# Designing a minibinder against a Dyadobacter META domain protein

Target, a META domain-containing protein from an unclassified Dyadobacter: MKKFFVLLIPAGLLFSCVKEGESKPPAPDPGAQIAGSYKVTTLEIDGKSVLLNDAGICFQLDRFSSQMVTGTMKVTLGKDREPDEILGTMHLSSTGSSGFDLYEHTRKIGSVDKARTLLISVFYKGQAIQIAARKD

Starting binder, 72 residues: QEESFFFSFLGNKERRALFKLLLIFLINSSDDPEEILELADKFFPDYDDDYKKYYYSYVRRYKKYLKKKKKK

In silico complex, binder last:
């Protein structure tokens, strides 16, 4: 004969299964602070300003970590949207004034300031490319 | 000056981003599609022919759109 002993499971285990799914707000971090969409307002190539007219250029920055973001460039020409361009991952370094410098490996390629302006300054094939964009 | 790694490391993707920026510059600065294409060849001398065909078609279509918009 087997004595049947039912193990009483505390009701607390059932409440544990229905835990709140809400996480606390994450602590502010550089990647989260600068993440967002930045609409280009100024494009310069070798010091020559570009009139954008009906062209739309946006840089989408997505948090990869607290100190890294990934970039995507989105372009429209009139009503036509171009395929997105993946720009890769950038490292952030604090400037001490609520701004951040953006790095590709060890090379500074731009910055984001406290006024939410993204600046990009790079060289390619002997051309100086300078971009200013404002966070939406 | 040193070239940016941002636009040089990942093959055609970052070069496409730069090409699109240059294309927007030229489209809004010039009415001459040949000038646009000559400068594109300067920046991307080994540019994929299929990609060039796509963008040549796009330049013609966008210039047509701009002309239509300029009319009255």
């Amino acid at each position: 004969m087997k004595k049947f002993f039912v193990l009483l499971i505390p009701a607390g285990l059932l409440f544990s299964c229905v835990k709140e799914g809400e996480s606390k707000p994450p602590a502010p971090d550089p990647g989260a602070q600068i993440a967002g969409s930045y609409k280009v307002t100024t494009l310069e190539i070798d010091g020559k300003s570009v009139l954008l007219n009906d062209a739309g250029i946006c840089f989408q920055l997505d948090r990869f970590s607290s100190q890294m973001v990934t970039g995507t460039m989105k372009v429209t020409l009139g009503k036509d949207r171009e395929p997105d361009e993946i720009l890769g991952t950038m490292h952030l370094s604090s400037t001490g004034s609520s701004g951040f410098d953006l790095y590709e490996h060890t090379r500074k390629i731009g910055s984001v300031d406290k006024a939410r302006t993204l600046l990009i300054s790079v060289f390619y094939k002997g051309q100086a490319i300078q971009i200013a964009a404002r966070k939406d | 000056q040193e070239e940016s790694f941002f636009f040089s490391f990942l093959g055609n993707k970052e070069r496409r981003a730069l090409f699109k920026l240059l294309l927007i510059f030229l489209i809004n600065s010039s009415d001459d599609p040949e000038e646009i294409l000559e400068l594109a060849d300067k920046f991307f001398p080994d540019y994929d022919d299929d990609y060039k065909k796509y963008y040549y078609s796009y330049v013609r279509r966008y210039k047509k759109y701009l002309k239509k918009k300029k009319k009255k």

The target's site is a hydrophobic patch of strand residues, including Ile57, Met73 and Ile131, bordered by Tyr124 and the acidic Asp54, Glu82, Glu85 and Glu104. The binder meets it mainly with an N-terminal loop and helices 1 and 3. All structures and binding outcomes here are computed, not measured.

Each mutant is compared with the working design, the best so far. Changes are always in the binder, and the residues they contact belong to the target.

## 1. E3W/K69R

Does E3W/K69R impair binding to the target?

Prediction: No, binding stays about the same. Glu3 lies against the target's Tyr124 and hydrogen-bonds to the Lys125 backbone, whereas Trp3 rests on Ser121 and Phe123. Arg69 preserves Lys69's salt bridge to Asp54. The loop seems to exchange contacts without net gain, and the starting design stays.

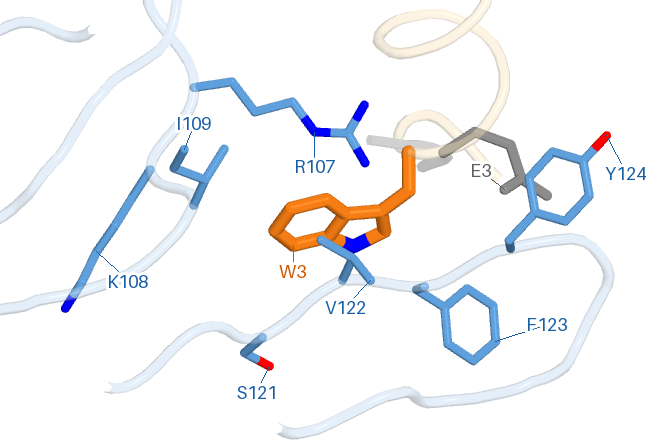
E3W near the target's Ser121, Phe123 and Tyr124, with the old side chain gray, the new one orange and target residues blue. These views use one predicted model apiece and draw its polar contacts as dashes; the text goes by what most predictions agree on, which may be fewer bonds.

## 2. Q1F/L21W

Should Q1F/L21W bind worse than the working design?

Prediction: Yes, worse, and with no reliable pose. Gln1 originally touches the target's Phe123, while Leu21 sits among Ile57, Met73 and Ile131. Tryptophan may be too bulky for that spot, though the two changes are not separated.

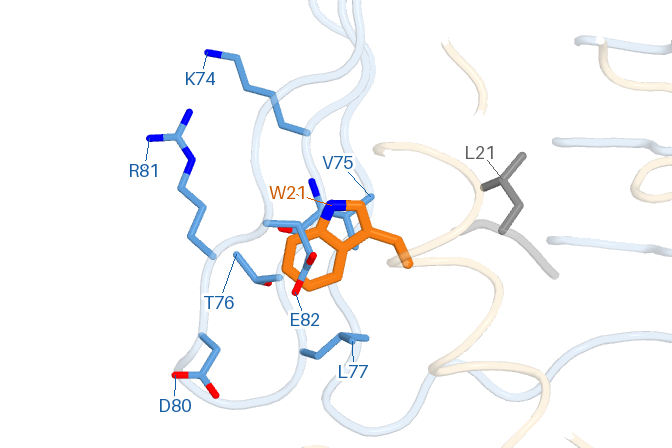
L21W laid onto the earlier pose, near the target's Val75, Thr76 and Leu77.

## 3. K20V/Y65E

Briefly: K20V/Y65E and binding?

Prediction: The pair impairs it, leaving the placement uncertain. Lys20 lies along the target's Met73 and Val75 and forms a salt bridge with Glu85, which short, uncharged valine cannot do. Tyr65 hydrogen-bonds to Asp54, which could repel a glutamate. Either change might be responsible.

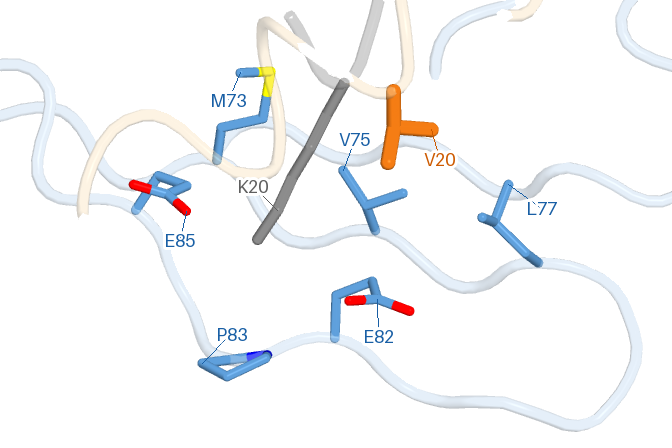
K20V with the target's Met73, Val75, Glu82 and Glu85.

## 4. R15N/Y65F

Suppose someone swaps in R15N/Y65F. Is that an upgrade for binding?

Prediction: Yes, an upgrade. Arg15 sits near the target's positively charged Lys125, so neutral Asn15 may relieve repulsion despite making no steady contact. Phe65 gives up tyrosine's hydrogen bond to Asp54 and settles against Leu77 and Gly78, a suitably nonpolar surface. The pose shifts, bringing the binder's Leu22 onto Leu43 and Ile129. Both changes enter the working design.

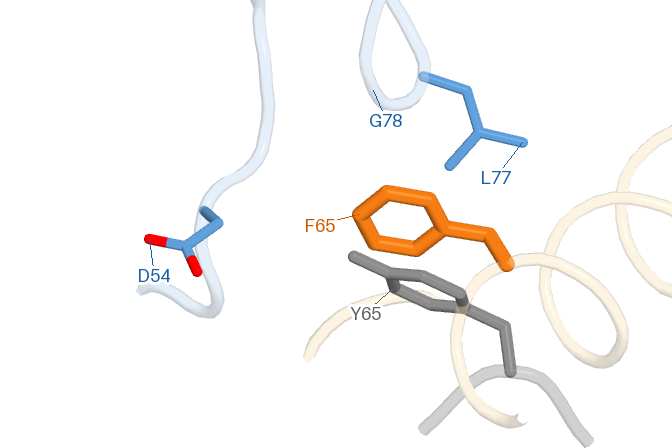
Y65F with the target's Asp54, Leu77 and Gly78.

## 5. F6L/K20I

Does F6L/K20I weaken binding?

Prediction: Yes, severely, and no dependable pose emerges. Leu6 removes a ring that rests on the target's Phe123 and Tyr124. Isoleucine, like valine, cannot reproduce Lys20's salt bridge to Glu85 or its side-chain hydrogen bond to the Pro83 backbone. This adds to the suspicion that lysine matters here.

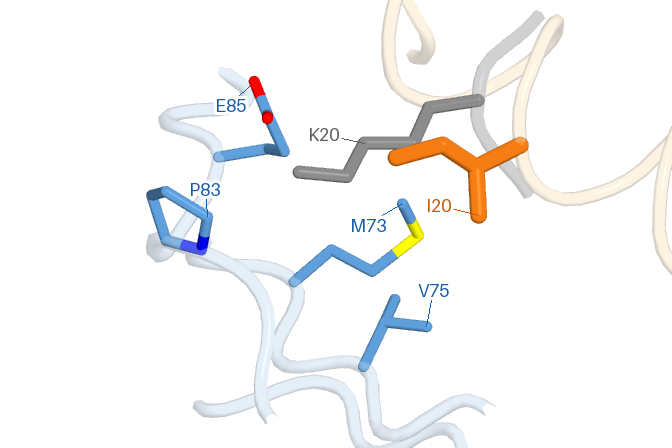
K20I with the target's Met73, Val75, Pro83 and Glu85.

## 6. F9K/F25L

Would F9K/F25L be expected to bind worse than the working design?

Prediction: Yes, far worse, with no settled position on the target. Phe9 covers the target's Ile109, and Phe25 covers Leu43, Val50 and Leu52. A charge at one position and a smaller side chain at the other probably weaken both hydrophobic contacts.

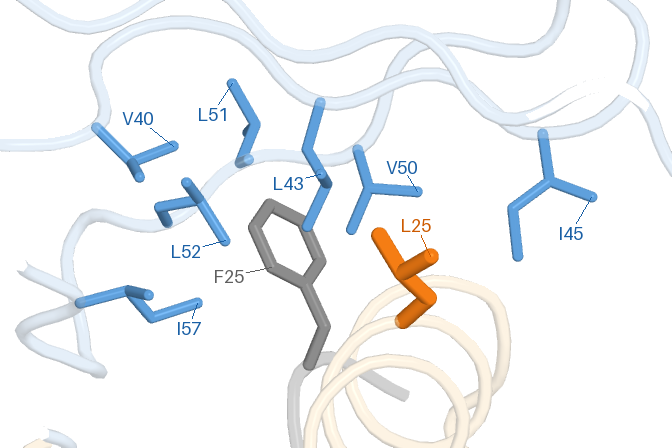
F25L with the target's Leu43, Ile45, Val50 and Leu52.

## 7. F5H/Y62K

In short, what does F5H/Y62K do to binding?

Prediction: It impairs it. Phe5 and Tyr62 lie against the target's Val122 and Leu77, respectively. In the shifted pose, His5 only grazes Glu104 and Arg107, and Lys62 hardly reaches Asp54. These polar replacements seem poor substitutes for rings on nonpolar surfaces.

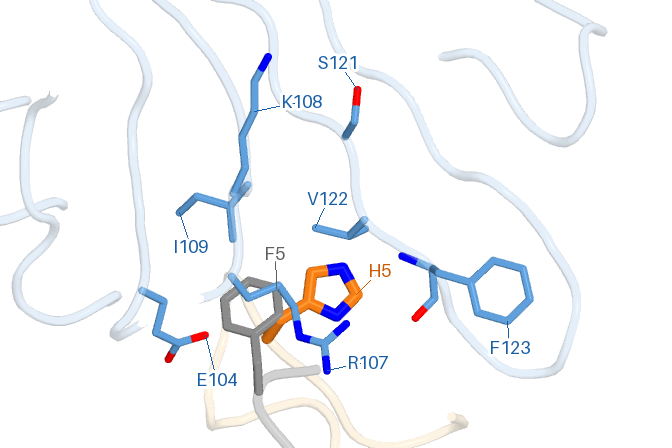
F5H with the target's Glu104, Arg107 and Val122.

## 8. L21Y/Y54H

Would swapping in L21Y/Y54H be an upgrade?

Prediction: No, a large downgrade, without a trustworthy pose. Leu21 nestles among the target's Ile57, Phe59, Met73 and Ile131, where tyrosine would add bulk and a hydroxyl that is costly to bury. Shorter His54 may also miss Tyr54's hydrogen bond to Glu82 and its contact with Pro83.

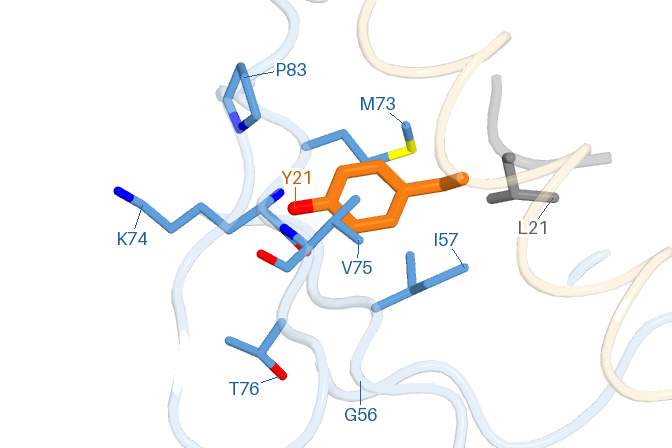
L21Y laid onto the earlier pose, near the target's Ile57, Met73 and Val75.

## 9. L22I/K69L

Is binding impaired by L22I/K69L?

Prediction: No, it improves. Leu22 touches the target's Leu43, Tyr124 and Ile129, while Ile22 keeps only Ile129. Leu69 surrenders the salt bridge to Asp54 and finds no steady partner. These losses do not explain the gain, which may come from the shifted pose, where the binder's Glu2 pairs with Arg107 and its Ile24 meets Ala55. Both changes are carried forward.

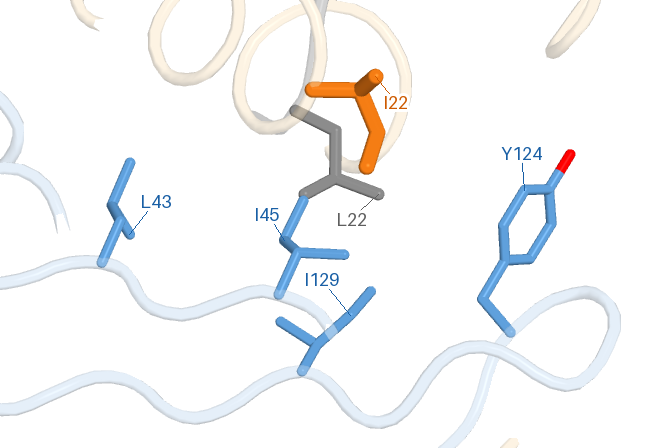
L22I with the target's Leu43, Ile45, Tyr124 and Ile129.

## 10. F7K/N12G

Should the F7K/N12G mutant bind worse than the working design?

Prediction: Yes, worse. Phe7 only brushes the target's Leu87, and Asn12 brushes Glu85 and Ile86. Neither replacement makes steady contact. Such small losses explain little, but glycine may loosen the loop, and the pose shifts, breaking the salt bridge from the binder's Glu2 to Arg107.

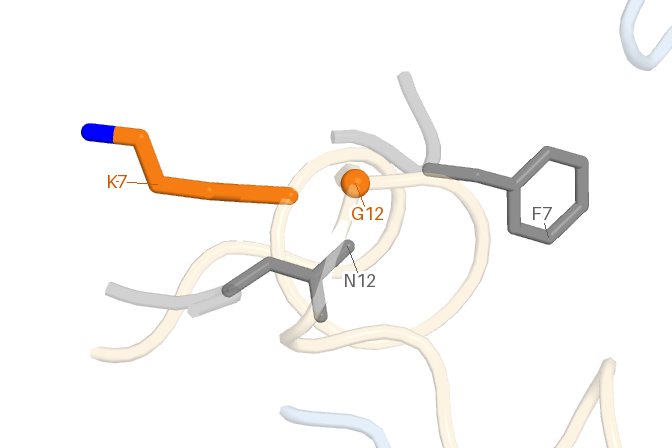
F7K/N12G, with the old binder laid onto the new pose and no target residue close enough to draw.

## 11. F7K/F43K

Briefly: F7K/F43K and binding?

Prediction: The pair improves it. Lys7 again has no steady partner. Lys43 keeps Phe43's contact with the target's Gln127 but loses a backbone hydrogen bond to Lys125. The benefit may be indirect, since the pose shifts and the binder's Ser8 and Leu10 gain hydrogen bonds to Glu104. Both changes are kept, and F7K's presence here casts suspicion on N12G in the previous mutant.

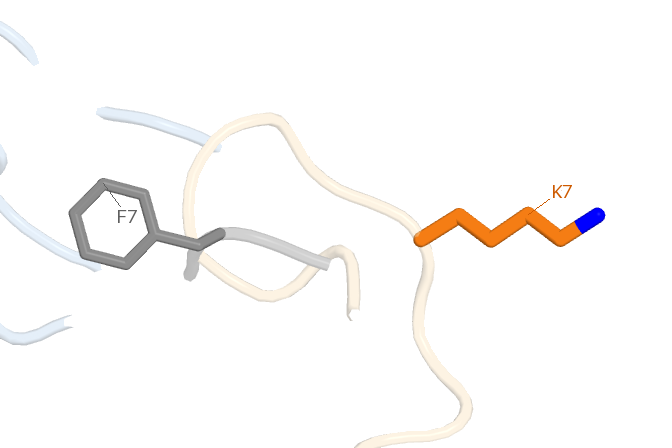
F7K, with the old binder laid onto the new pose and no target residue close enough to draw.

## 12. F9L/L21E

Suppose F9L/L21E goes in. Is that an upgrade?

Prediction: No, a steep downgrade, and the binder cannot be placed with confidence. Phe9 rests on the target's Leu87 and Ile109, and leucine remains hydrophobic. Glutamate, however, puts a charge where Leu21 meets Leu43, Ile57, Met73 and Ile131. Burying that charge is the likelier problem.

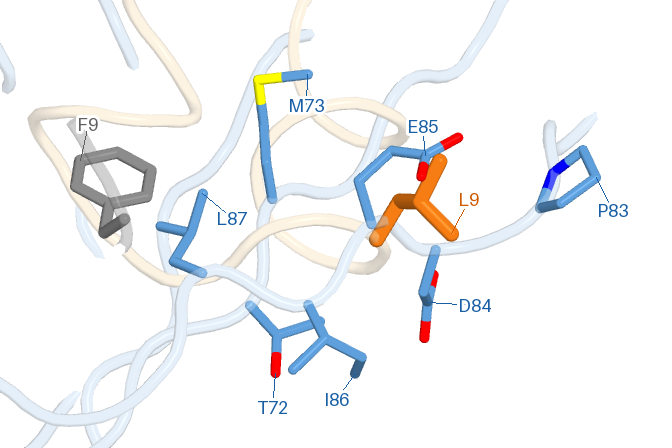
F9L laid onto the earlier pose, near the target's Met73, Glu85 and Leu87.

## 13. F9L/Y58F

Does F9L/Y58F impair binding?

Prediction: No, it improves binding. Leu9 retains Phe9's contact with the target's Leu87 and its backbone hydrogen bond to Glu104, while exchanging Ile109 for Met90. Phe58 lies against Glu82 as Tyr58 does, so the hydroxyl seems dispensable. The contacts do not reveal which change helps, but the result points to L21E as the previous mutant's problem. Both changes join the working design.

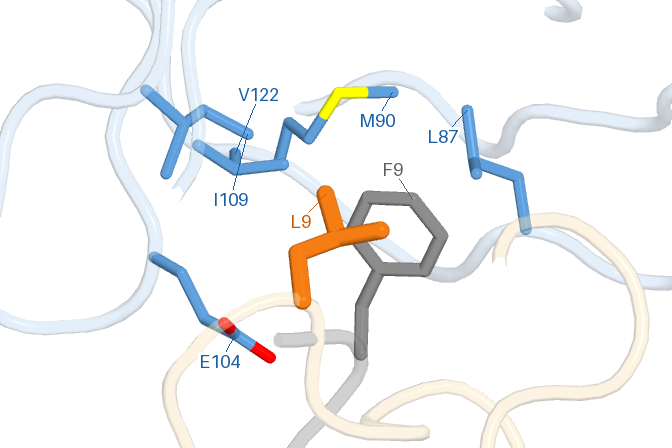
F9L with the target's Leu87, Met90, Glu104 and Ile109.

## 14. R16L/K63F

Is R16L/K63F likely to bind worse than the working design?

Prediction: Yes, worse. Arg16 scarcely touches the target's Glu85. Leu16 makes fuller contact but offers no complementary charge, and neither Lys63 nor Phe63 has a steady partner. The pose shifts, and the binder's Lys13 and Asn15 lose their contacts with Tyr124, which may account for the decline.

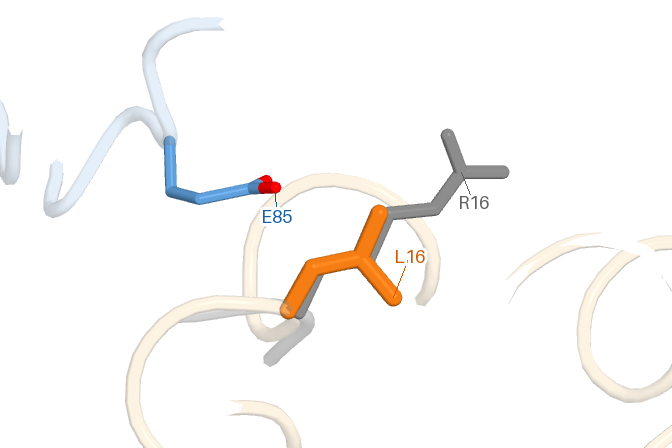
R16L beside the target's Glu85.

## 15. N12G/F25K

In brief, how does N12G/F25K affect binding?

Prediction: It impairs it. Asn12 now makes a backbone hydrogen bond to the target's Lys125, which Gly12 loses as the pose shifts. Lys25 keeps Phe25's contacts with Ile45 and Val50 but not with Lys48. A ring probably suits this mostly nonpolar surface better, although N12G could also be responsible.

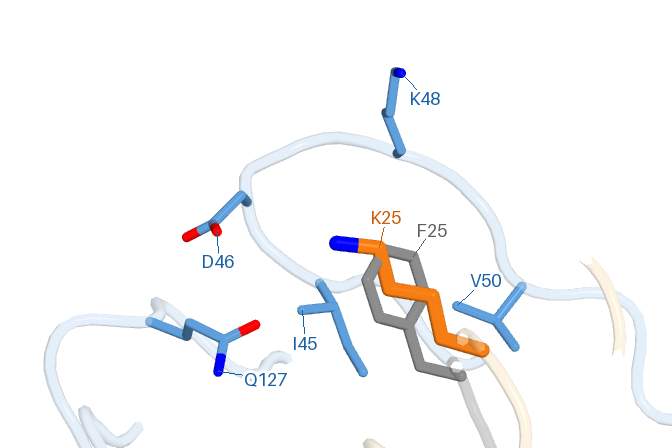
F25K with the target's Ile45, Lys48 and Val50.

## 16. F6H/K20W

Would putting in F6H/K20W be an upgrade for binding?

Prediction: No, a major downgrade. His6 loses Phe6's contact with the target's Thr89. Trp20 touches and hydrogen-bonds to Glu85, but lacks Lys20's salt bridge and its contact with Met73. A neutral hydrogen bond may be no substitute for the charge pair, though the effect of F6H is not separated out.

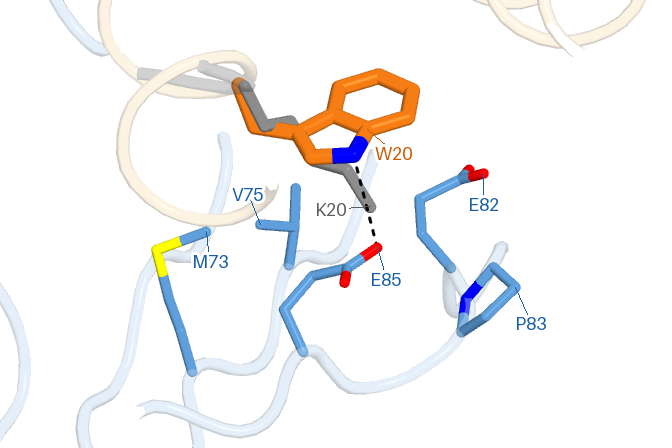
K20W with the target's Met73, Val75, Glu82 and Glu85.

## What this target wants from a binder

The best design is mutant 13, which carries F7K/F9L/R15N/L22I/F43K/Y58F/Y65F/K69L. It has a confidently modelled interface and is predicted to bind far better than the start.

Final binder: QEESFFKSLLGNKENRALFKLILIFLINSSDDPEEILELADKKFPDYDDDYKKYYYSFVRRYKKFLKKLKKK

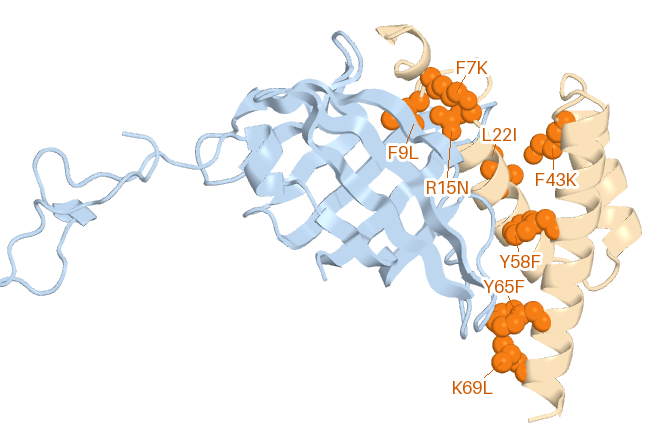
The final complex, with the target pale blue, the binder pale orange and side chains that differ from the start as orange spheres.

Because changes come in pairs, preferences at single positions remain inferences. On helix 1, the predictions favor a compact hydrophobic Leu21 against the target's Leu43, Ile57, Met73 and Ile131, flanked by aliphatic Leu18 and Ile22 near Tyr124 and Ile129. They also favor an aromatic Phe25 over the target's Ile45 and Val50, and a long, positive Lys20 that crosses Met73 to pair with Glu85.

On helix 3, they favor rings: Tyr62 and Phe65 on the target's Leu77, and Tyr54 and Phe58 at Glu82. The binder's loop does well with hydrophobic Leu9 against Leu87 and Met90, asparagine at positions 12 and 15, and backbone hydrogen bonds to Glu104, Tyr124 and Lys125. A salt bridge from binder position 69 to Asp54 appears optional.

The predictions argue against large rings or a negative charge at binder position 21, uncharged replacements for Lys20, glycine at 12, and giving up the rings at 6, 25 or 62.